# Side-chain edits in a minibinder against a Mytilus fatty acid-binding protein

The target is an adipocyte-like fatty acid-binding protein from Mytilus, a member of a family that carries lipids inside a β-barrel.

Target sequence: MATDEMKSKFEGKWKLYKNDNIDAFFSDVGVNFLVRKMIAAGSPTQTITINDDSVKIDVDAGFRKREDVVKLNVEEDKTTENGEPGKMMATYEDGKIKFVQTPNDPKSTVTTMIREREGEELVLVMIRHKNPEIVAKRWFKRL

Starting binder, 65 residues: MSKEELDKQLDEYIEFIKKKVKEGKATEKDLQELIQWAEKNMSDEEQLEKFVKKLLKIIEKMRKR

Predicted complex (target, then binder):
């Protein structure tokens, strides 16, 4: 059952220990310099809770805490990272949790975030569709 | 305000927050206010990088019990 598989793979607490290309990613998002450096050098925890119809993502960076509940297979209105109105679609595909965020403004870029397992680790892959060379990755270890 | 004067004010602010962390009184809001102060008063990238290092140490201490 997909929910049981998602729980086994992703549910729990995860600690960030490595980034790739994360400053370029958030620069493209429009995040200011200080916050980008905090993101790049920080080691937040990510707590994932899986329900039958939703994924809850809690991120604790110490200076900022975010809680996000995203319904599976339902397109929802959701503000983007830079404050734009948009849509969010979350799916479970090929053993991966995939979030696609589509801004309402067609001139803005679609962002895809994929959570997948690599051995004992969780990897978050982040893609800006109009700048596909800007692929960021974040590696987490289970706490 | 001179770069040297800003560094001194930053150090004083950080020591104030560190004291609150030791006393168990520091909050997420205290960190947000410090970050906002830095964004408003600091423009030099080298200063900002030093600030980030100090702030991350404070965050680490707040997350340990």
């Amino acid at each position: 059952m997909a929910t049981d598989e998602m729980k086994s793979k992703f549910e729990g607490k995860w600690k960030l220990y490595k980034n790739d290309n994360i400053d370029a990613f958030f620069s493209d998002v429009g995040v200011n310099f200080l916050v980008r450096k905090m993101i790049a050098a920080g080691s937040p925890t990510q707590t994932i809770t899986i329900n039958d119809d939703s994924v809850k993502i809690d991120v604790d960076a110490g200076f900022r805490k975010r809680e996000d509940v995203v319904k599976l297979n339902v397109e929802e209105d959701k503000t983007t990272e830079n404050g734009e109105p948009g849509k969010m679609m979350a799916t479970y595909e090929d053993g991966k949790i995939k979030f696609v965020q589509t801004p309402n403004d067609p001139k803005s870029t679609v962002t895809t975030m994929i959570r997948e397992r690599e051995g004992e680790e969780l990897v978050l892959v982040m893609i800006r569709h109009k700048n596909p060379e800007i692929v960021a990755k974040r590696w987490f270890k289970r706490l | 305000m001179s770069k040297e004067e800003l560094d001194k004010q930053l150090d004083e602010y950080i020591e104030f927050i560190k004291k609150k962390v030791k006393e168990g009184k520091a909050t997420e809001k205290d960190l947000q206010e410090l970050i906002q102060w830095a964004e408003k008063n600091m423009s030099d990238e080298e200063q900002l990088e030093k600030f980030v290092k100090k702030l991350l140490k404070i965050i680490e201490k707040m997350r340990k019990r």

The site spans a largely hydrophobic helical stretch of the target (F33, L34, V35, K37, M38, A41) and a neighbouring loop bearing F63, with the strand residues K15, D60 and K65 nearby. The binder meets it with helices 2 and 3. All structures and outcomes here are computed, not measured. Each trial edits the baseline, the best design up to that point, and is compared with it. Edits always refer to binder residues.

## Trial 1: E49D

E49D is a predicted downgrade to binding. Binder E49, on helix 3, only grazes target F33 and K37, and the variant cannot be placed reliably on the target. Aspartate keeps the charge but is shorter and less suited to a helix, so it may unsettle this part of the binder.

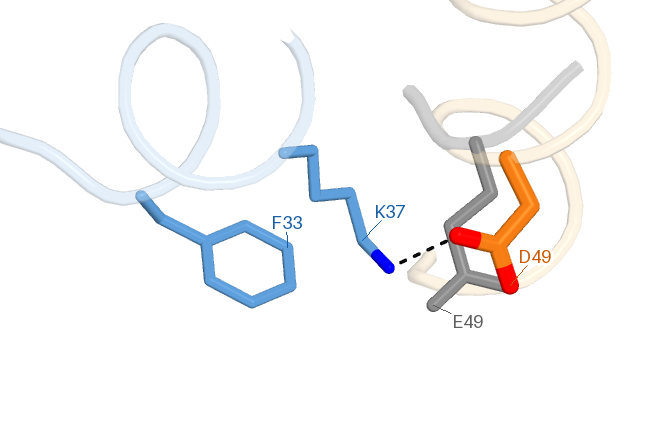
Binder edit E49D beside target F33 and K37, with the old side chain gray, the new one orange and target residues blue. These views use one predicted model apiece and draw its polar contacts as dashes; the description keeps to bonds found in a majority of the models.

## Trial 2: S43T

S43T is predicted to weaken binding. Binder S43 lies in the loop before helix 3 and makes no consistent contact with the target, yet threonine leaves the binding mode uncertain. The contacts offer no explanation.

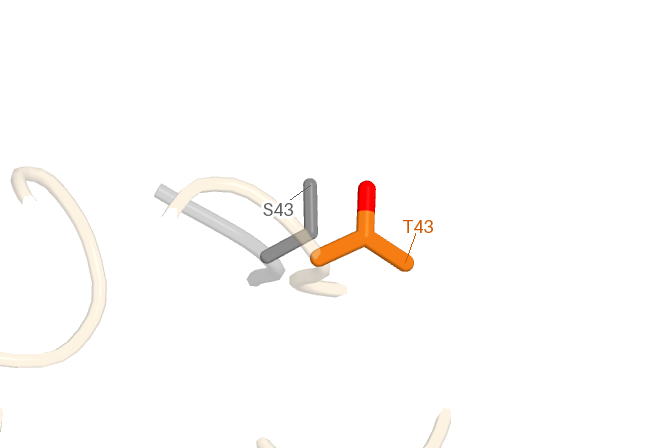
Binder edit S43T, with no target residue near enough to be drawn.

## Trial 3: F51H

The F51H variant is modelled to bind less tightly than the baseline. Binder F51, on helix 3, rests against target L34, whereas the histidine variant finds no dependable placement. A smaller, more polar ring is probably a poor partner for leucine.

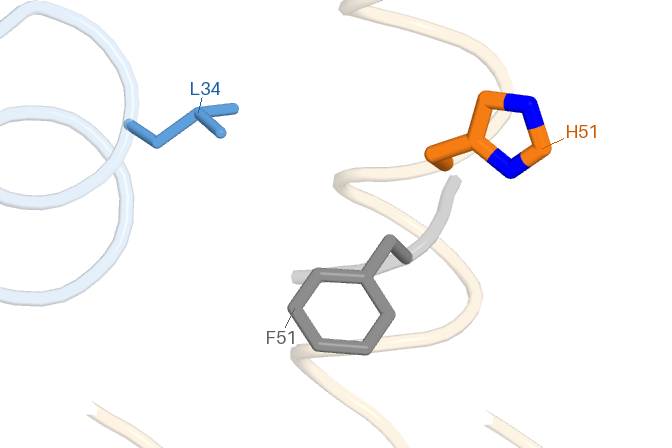
Binder edit F51H beside target L34.

## Trial 4: L31K+L48V+R63Q

With L31K+L48V+R63Q, the binder underperforms the baseline in predicted binding. In the baseline, binder L31 contacts target F63, binder L48 contacts target F33 and L34, and binder R63 hydrogen-bonds to the backbone of target S43 and D60. The variant's position is uncertain. A charged lysine beside the target's phenylalanine is a plausible liability, but the edits cannot be separated.

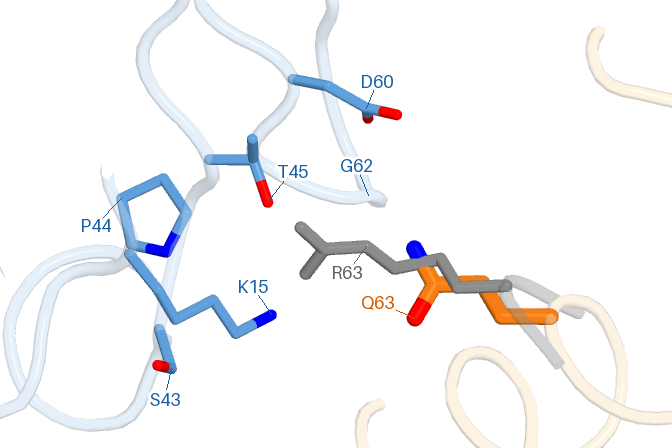
Binder edit R63Q among target K15, S43, P44, T45, D60 and G62.

## Trial 5: E28D+E39D+R63F

For E28D+E39D+R63F, predicted affinity worsens. On helix 2, binder E28 hydrogen-bonds to the backbone of target K65, and binder E39 to target N32. Aspartates may fall short of these partners, and a phenylalanine side chain cannot donate hydrogen bonds as binder R63 does. No reliable complex emerges to distinguish these possibilities.

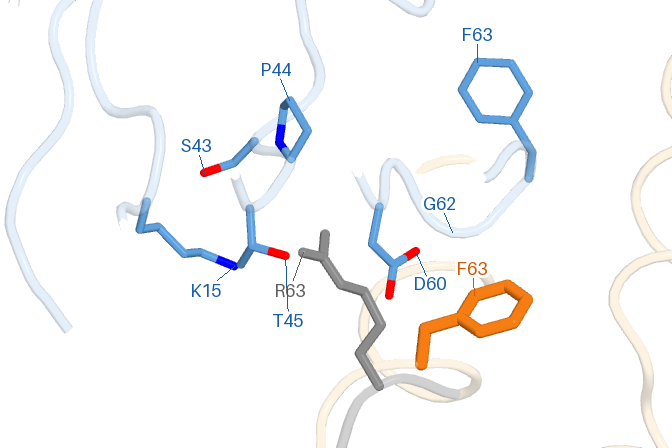
Binder edit R63F, with the variant laid onto the earlier design's pose, near target K15, S43, D60 and F63.

## Trial 6: Q32V+E49F+V52I

Q32V+E49F+V52I modifies both contact helices, and computed affinity falls. Binder Q32 brushes target F63 and binder E49 is similarly peripheral, while binder V52 sits against target K37 and M38. All the replacements add hydrophobicity, yet the variant has no well-defined placement. Crowding on helix 3 is possible, though no single edit can be blamed.

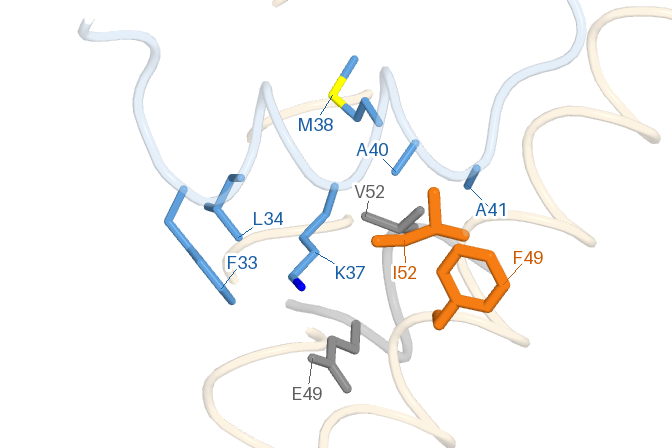
Binder edits V52I and E49F near target F33, L34, K37, M38 and A41.

## Trial 7: E49N

E49N amounts to a downgrade in predicted binding. The light contact of binder E49 with target F33 and K37 again gives way to an uncertain complex. Aspartate and asparagine differ in charge but are both short and poor at forming helices, which suggests that charge alone is not the issue.

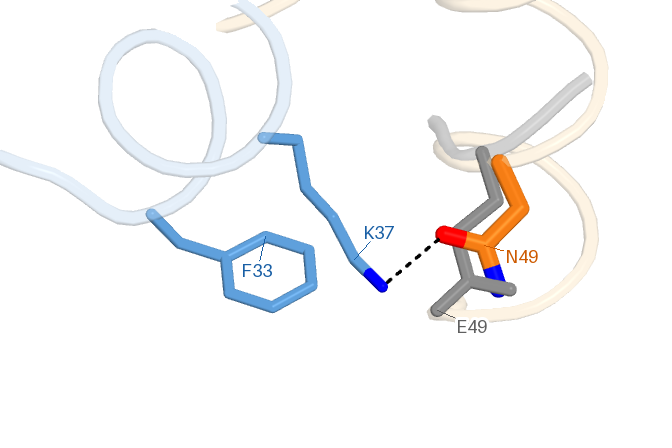
Binder edit E49N beside target F33 and K37.

## Trial 8: R63H

R63H is expected to weaken binding, and the variant cannot be positioned with confidence. Binder R63, near the end of helix 3, lies close to the like charge of target K15 but also reaches the backbone of target S43 and D60. Histidine should ease the repulsion, so the arginine's reach and hydrogen bonding may matter more.

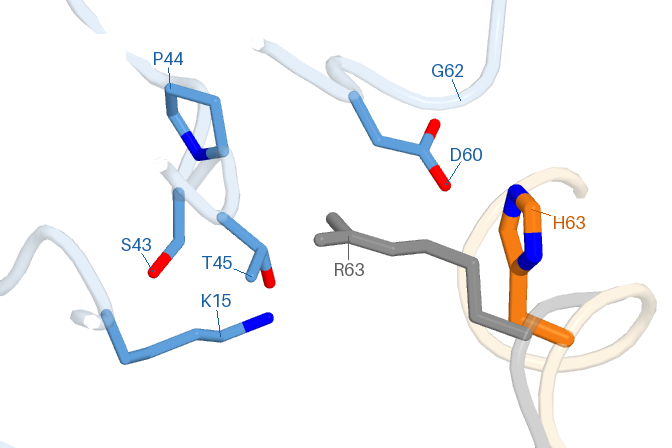
Binder edit R63H near target K15, S43, T45 and D60.

## Trial 9: E28H+L48H+E49A

The E28H+L48H+E49A variant is modelled to bind about as tightly as the baseline. Binder H28 keeps the contact with target F63 but gives up those with R64 and K65, including the backbone hydrogen bond. Binder H48 meets target F33 and L34 as leucine does, while the helix-friendly A49 makes no steady contact. Both glutamates appear replaceable in this combination, although gains and losses could be cancelling. The starting design remains the baseline.

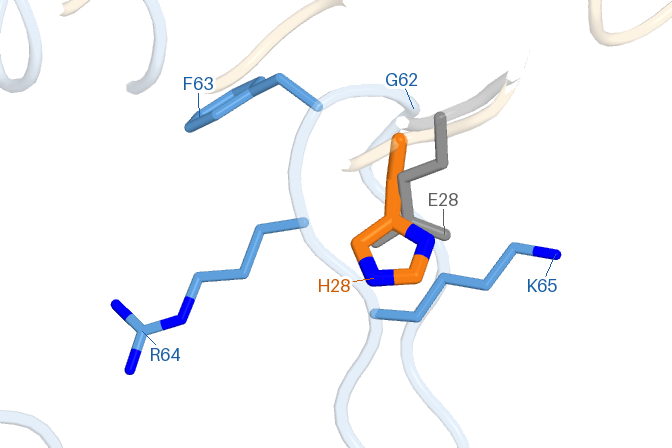
Binder edit E28H beside target G62, F63, R64 and K65.

## Trial 10: E28L+L48I+L55M

With E28L+L48I+L55M, the binder outperforms the baseline in predicted binding. Binder L28 gives up the glutamate's contacts with target R64 and K65 and presents a nonpolar side chain to target F63. Binder I48 still meets target F33 and L34, and binder M55 still meets target M38, although binder L56 loses touch with that methionine. A better hydrophobic fit is a reasonable inference, but no edit earns individual credit. All three are carried forward.

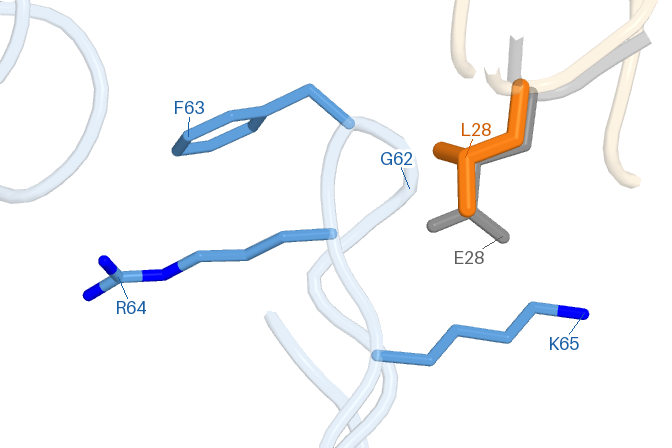
Binder edit E28L beside target G62, F63, R64 and K65.

## Trial 11: L56Y

For L56Y, predicted affinity improves greatly. Binder L56, on helix 3, touches only target A41. Tyrosine lies against target M38, A41, G42 and F63 and hydrogen-bonds to the backbone of M38. Its ring seems to fill the space between the target's helix and loop, with the hydroxyl anchoring it.

Elsewhere, binder E45 gains a salt bridge to target K37 and binder I48 gains contact with the same lysine, while binder R63 loses its backbone hydrogen bonds to target S43 and D60. Y56 joins the baseline.

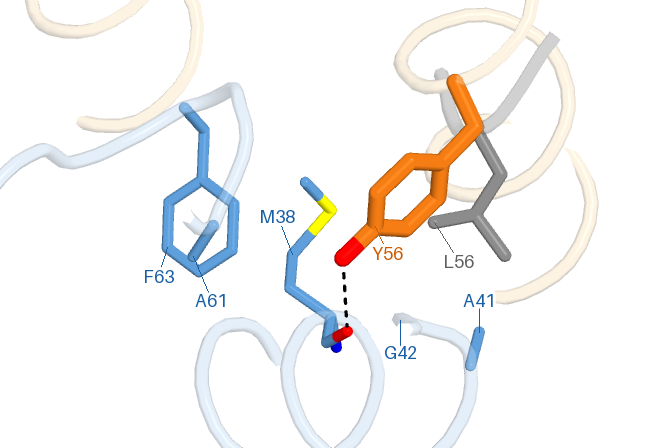
Binder edit L56Y among target M38, A41, G42, A61 and F63.

## Trial 12: I48V

I48V shortens a helix 3 side chain, and computed affinity holds about steady. Valine keeps the isoleucine's contacts with target F33, L34 and K37, so the extra carbon appears to add little. The baseline retains I48.

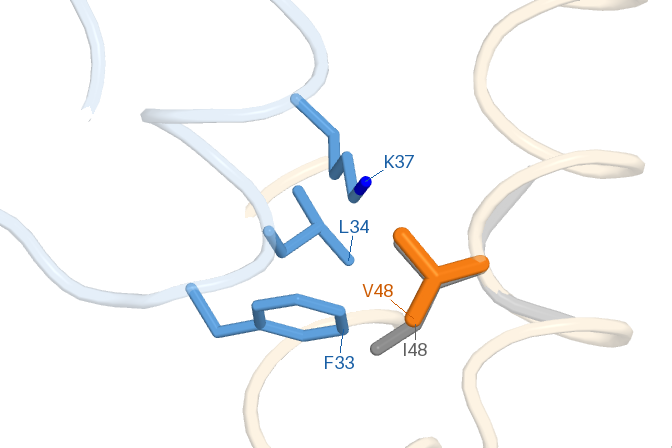
Binder edit I48V beside target F33, L34 and K37.

## Trial 13: I48L+M55L+Y56L

I48L+M55L+Y56L is a large downgrade to predicted binding. It restores the starting leucines of helix 3. Binder L56 touches target M38 and A41 but lacks the tyrosine's hydrogen bond and its reach to G42 and F63. Binder L48 loses target K37, while L55 keeps target M38.

Salt bridges from binder E45 to target K37 and from binder R63 to target D60 also disappear, and the arginine instead hydrogen-bonds to target S43 and T45. Given trial 11, removing the tyrosine probably explains much of the drop.

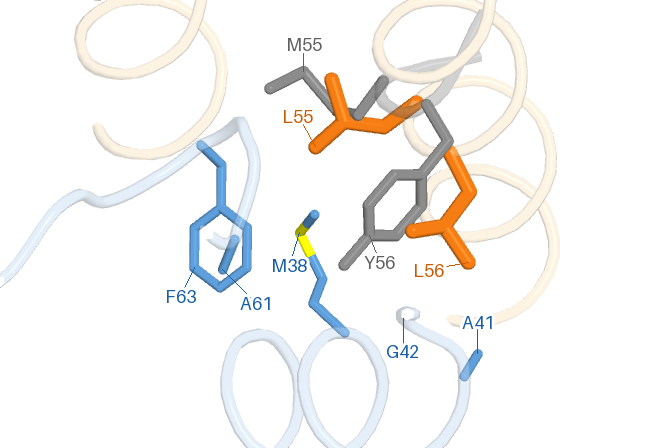
Binder edits Y56L and M55L near target M38, A41, G42, A61 and F63.

## Trial 14: F51M

F51M weakens modelled binding. Methionine still contacts target L34, but binder E39 no longer packs against target N32. Together with F51H, this suggests that a large, rigid, nonpolar ring supports this part of the interface better than a polar ring or a flexible chain. F51 stays.

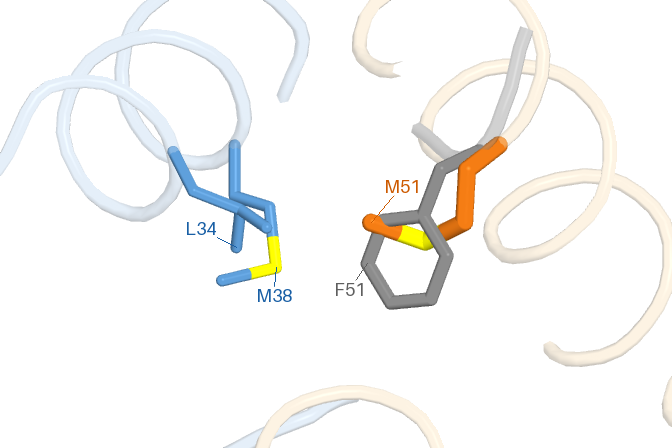
Binder edit F51M beside target L34 and M38.

## Trial 15: I59Y

The I59Y variant is predicted to bind far less tightly than the baseline. Binder I59, on helix 3, fits against target G62 and F63, whereas tyrosine keeps only G62. Binder Q32 gains a hydrogen bond to the backbone of target F63 and binder I35 reaches target M38. However, the binder loses the packing of E39 on target N32, along with the E45 salt bridge and I48 contact to target K37. These scattered changes suggest that the ring is too bulky here and shifts the binder.

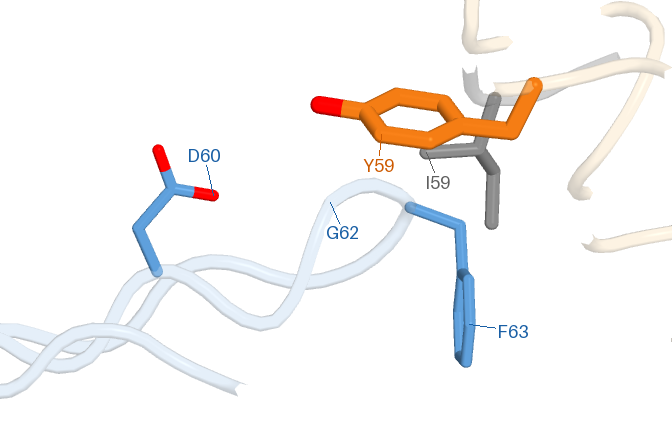
Binder edit I59Y beside target D60, G62 and F63.

## Trial 16: E39M

With E39M, the binder surpasses the baseline in computed binding. Binder E39, on helix 2, hydrogen-bonds to target N32 and lies against N32 and L34. Methionine gives up the hydrogen bond, keeps the packing and extends it to target V35, while binder E45 adds packing against target K37. A long nonpolar side chain probably suits this leucine and valine patch better than a carboxylate. M39 is carried forward.

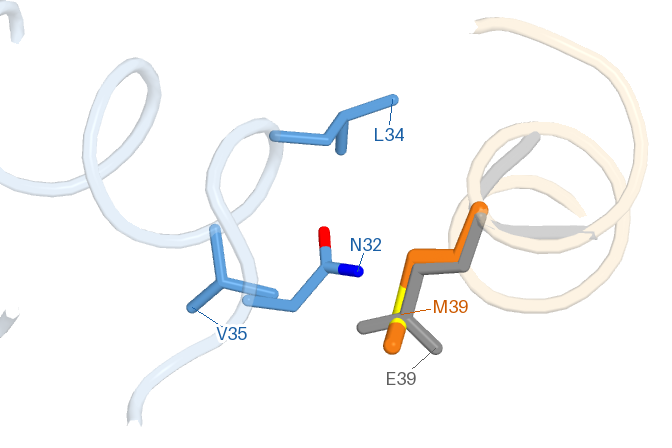
Binder edit E39M beside target N32, L34 and V35.

## Trial 17: L34F

For L34F, predicted affinity is roughly maintained. This is the binder's own L34, on helix 2, and neither leucine nor phenylalanine makes lasting contact with the target there. The neutral result fits a position outside the interface, and the baseline keeps leucine.

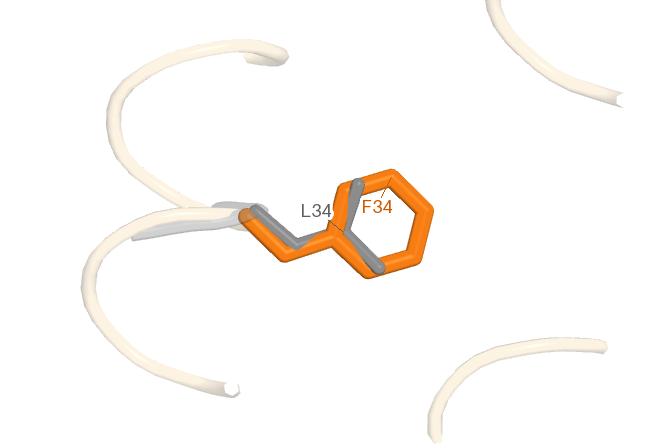
Binder edit L34F, with no target residue near enough to be drawn.

## Trial 18: A26G+I35L+F51T

A26G+I35L+F51T alters a loop and both contact helices, and predicted affinity falls. Binder position 26 stays clear of the target. Binder L35 keeps the isoleucine's contact with target F63 and adds target L34, but binder T51 no longer reaches that leucine, and binder E45 stops packing against target K37. Loss of the phenylalanine is a likely contributor given the other edits at position 51, though this trial does not isolate it. None of these edits is kept.

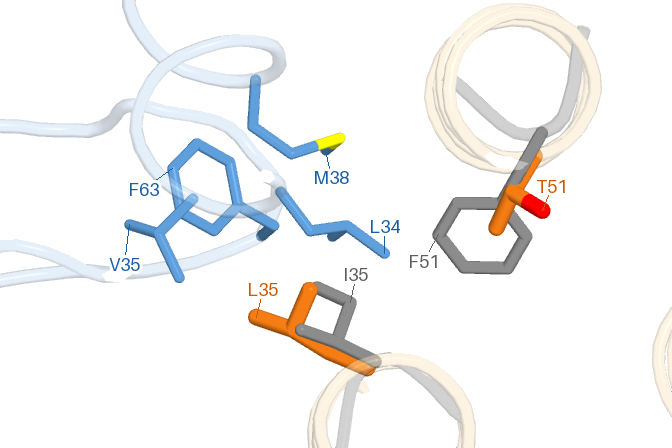
Binder edits I35L and F51T near target L34, V35, M38 and F63.

## The best design

The best design is the baseline from trial 16, which carries E28L+E39M+L48I+L55M+L56Y. It is predicted to bind far better than the starting design, and its interface is modelled with confidence.

Final sequence: MSKEELDKQLDEYIEFIKKKVKEGKATLKDLQELIQWAMKNMSDEEQIEKFVKKMYKIIEKMRKR

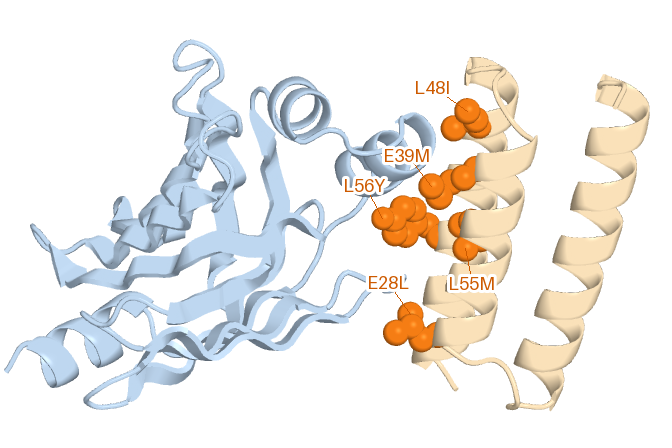
The whole final complex, with the target pale blue, the binder pale orange and side chains that differ from the start as orange spheres.

## What the target wants from a binder

The predictions favor a mostly hydrophobic face spanning the target's helical stretch and its F63 loop. The clearest preference is for tyrosine at binder position 56, where it contacts both elements and hydrogen-bonds to the backbone of target M38. Binder L28, I35 and I59 surround target F63 with aliphatic side chains, while binder V52 and M55 cover target M38. Around target L34, the models prefer phenylalanine at binder position 51 and methionine at 39, with isoleucine or valine serving about equally at 48. Support for L28, I48 and M55 as improvements comes only from their combination.

Charged residues complete the edges: in the final model, binder E45 and E49 form salt bridges with target K37, and binder R63 with target D60, despite the nearby target K15.

The predictions disfavor tyrosine at binder position 59, histidine or methionine at 51, aspartate or asparagine at 49, histidine at 63 and, for reasons the contacts leave open, threonine at 43. Added bulk is favored where there appears to be room for it, and trading a hydrogen bond for wider nonpolar contact can pay where the target's surface is hydrophobic.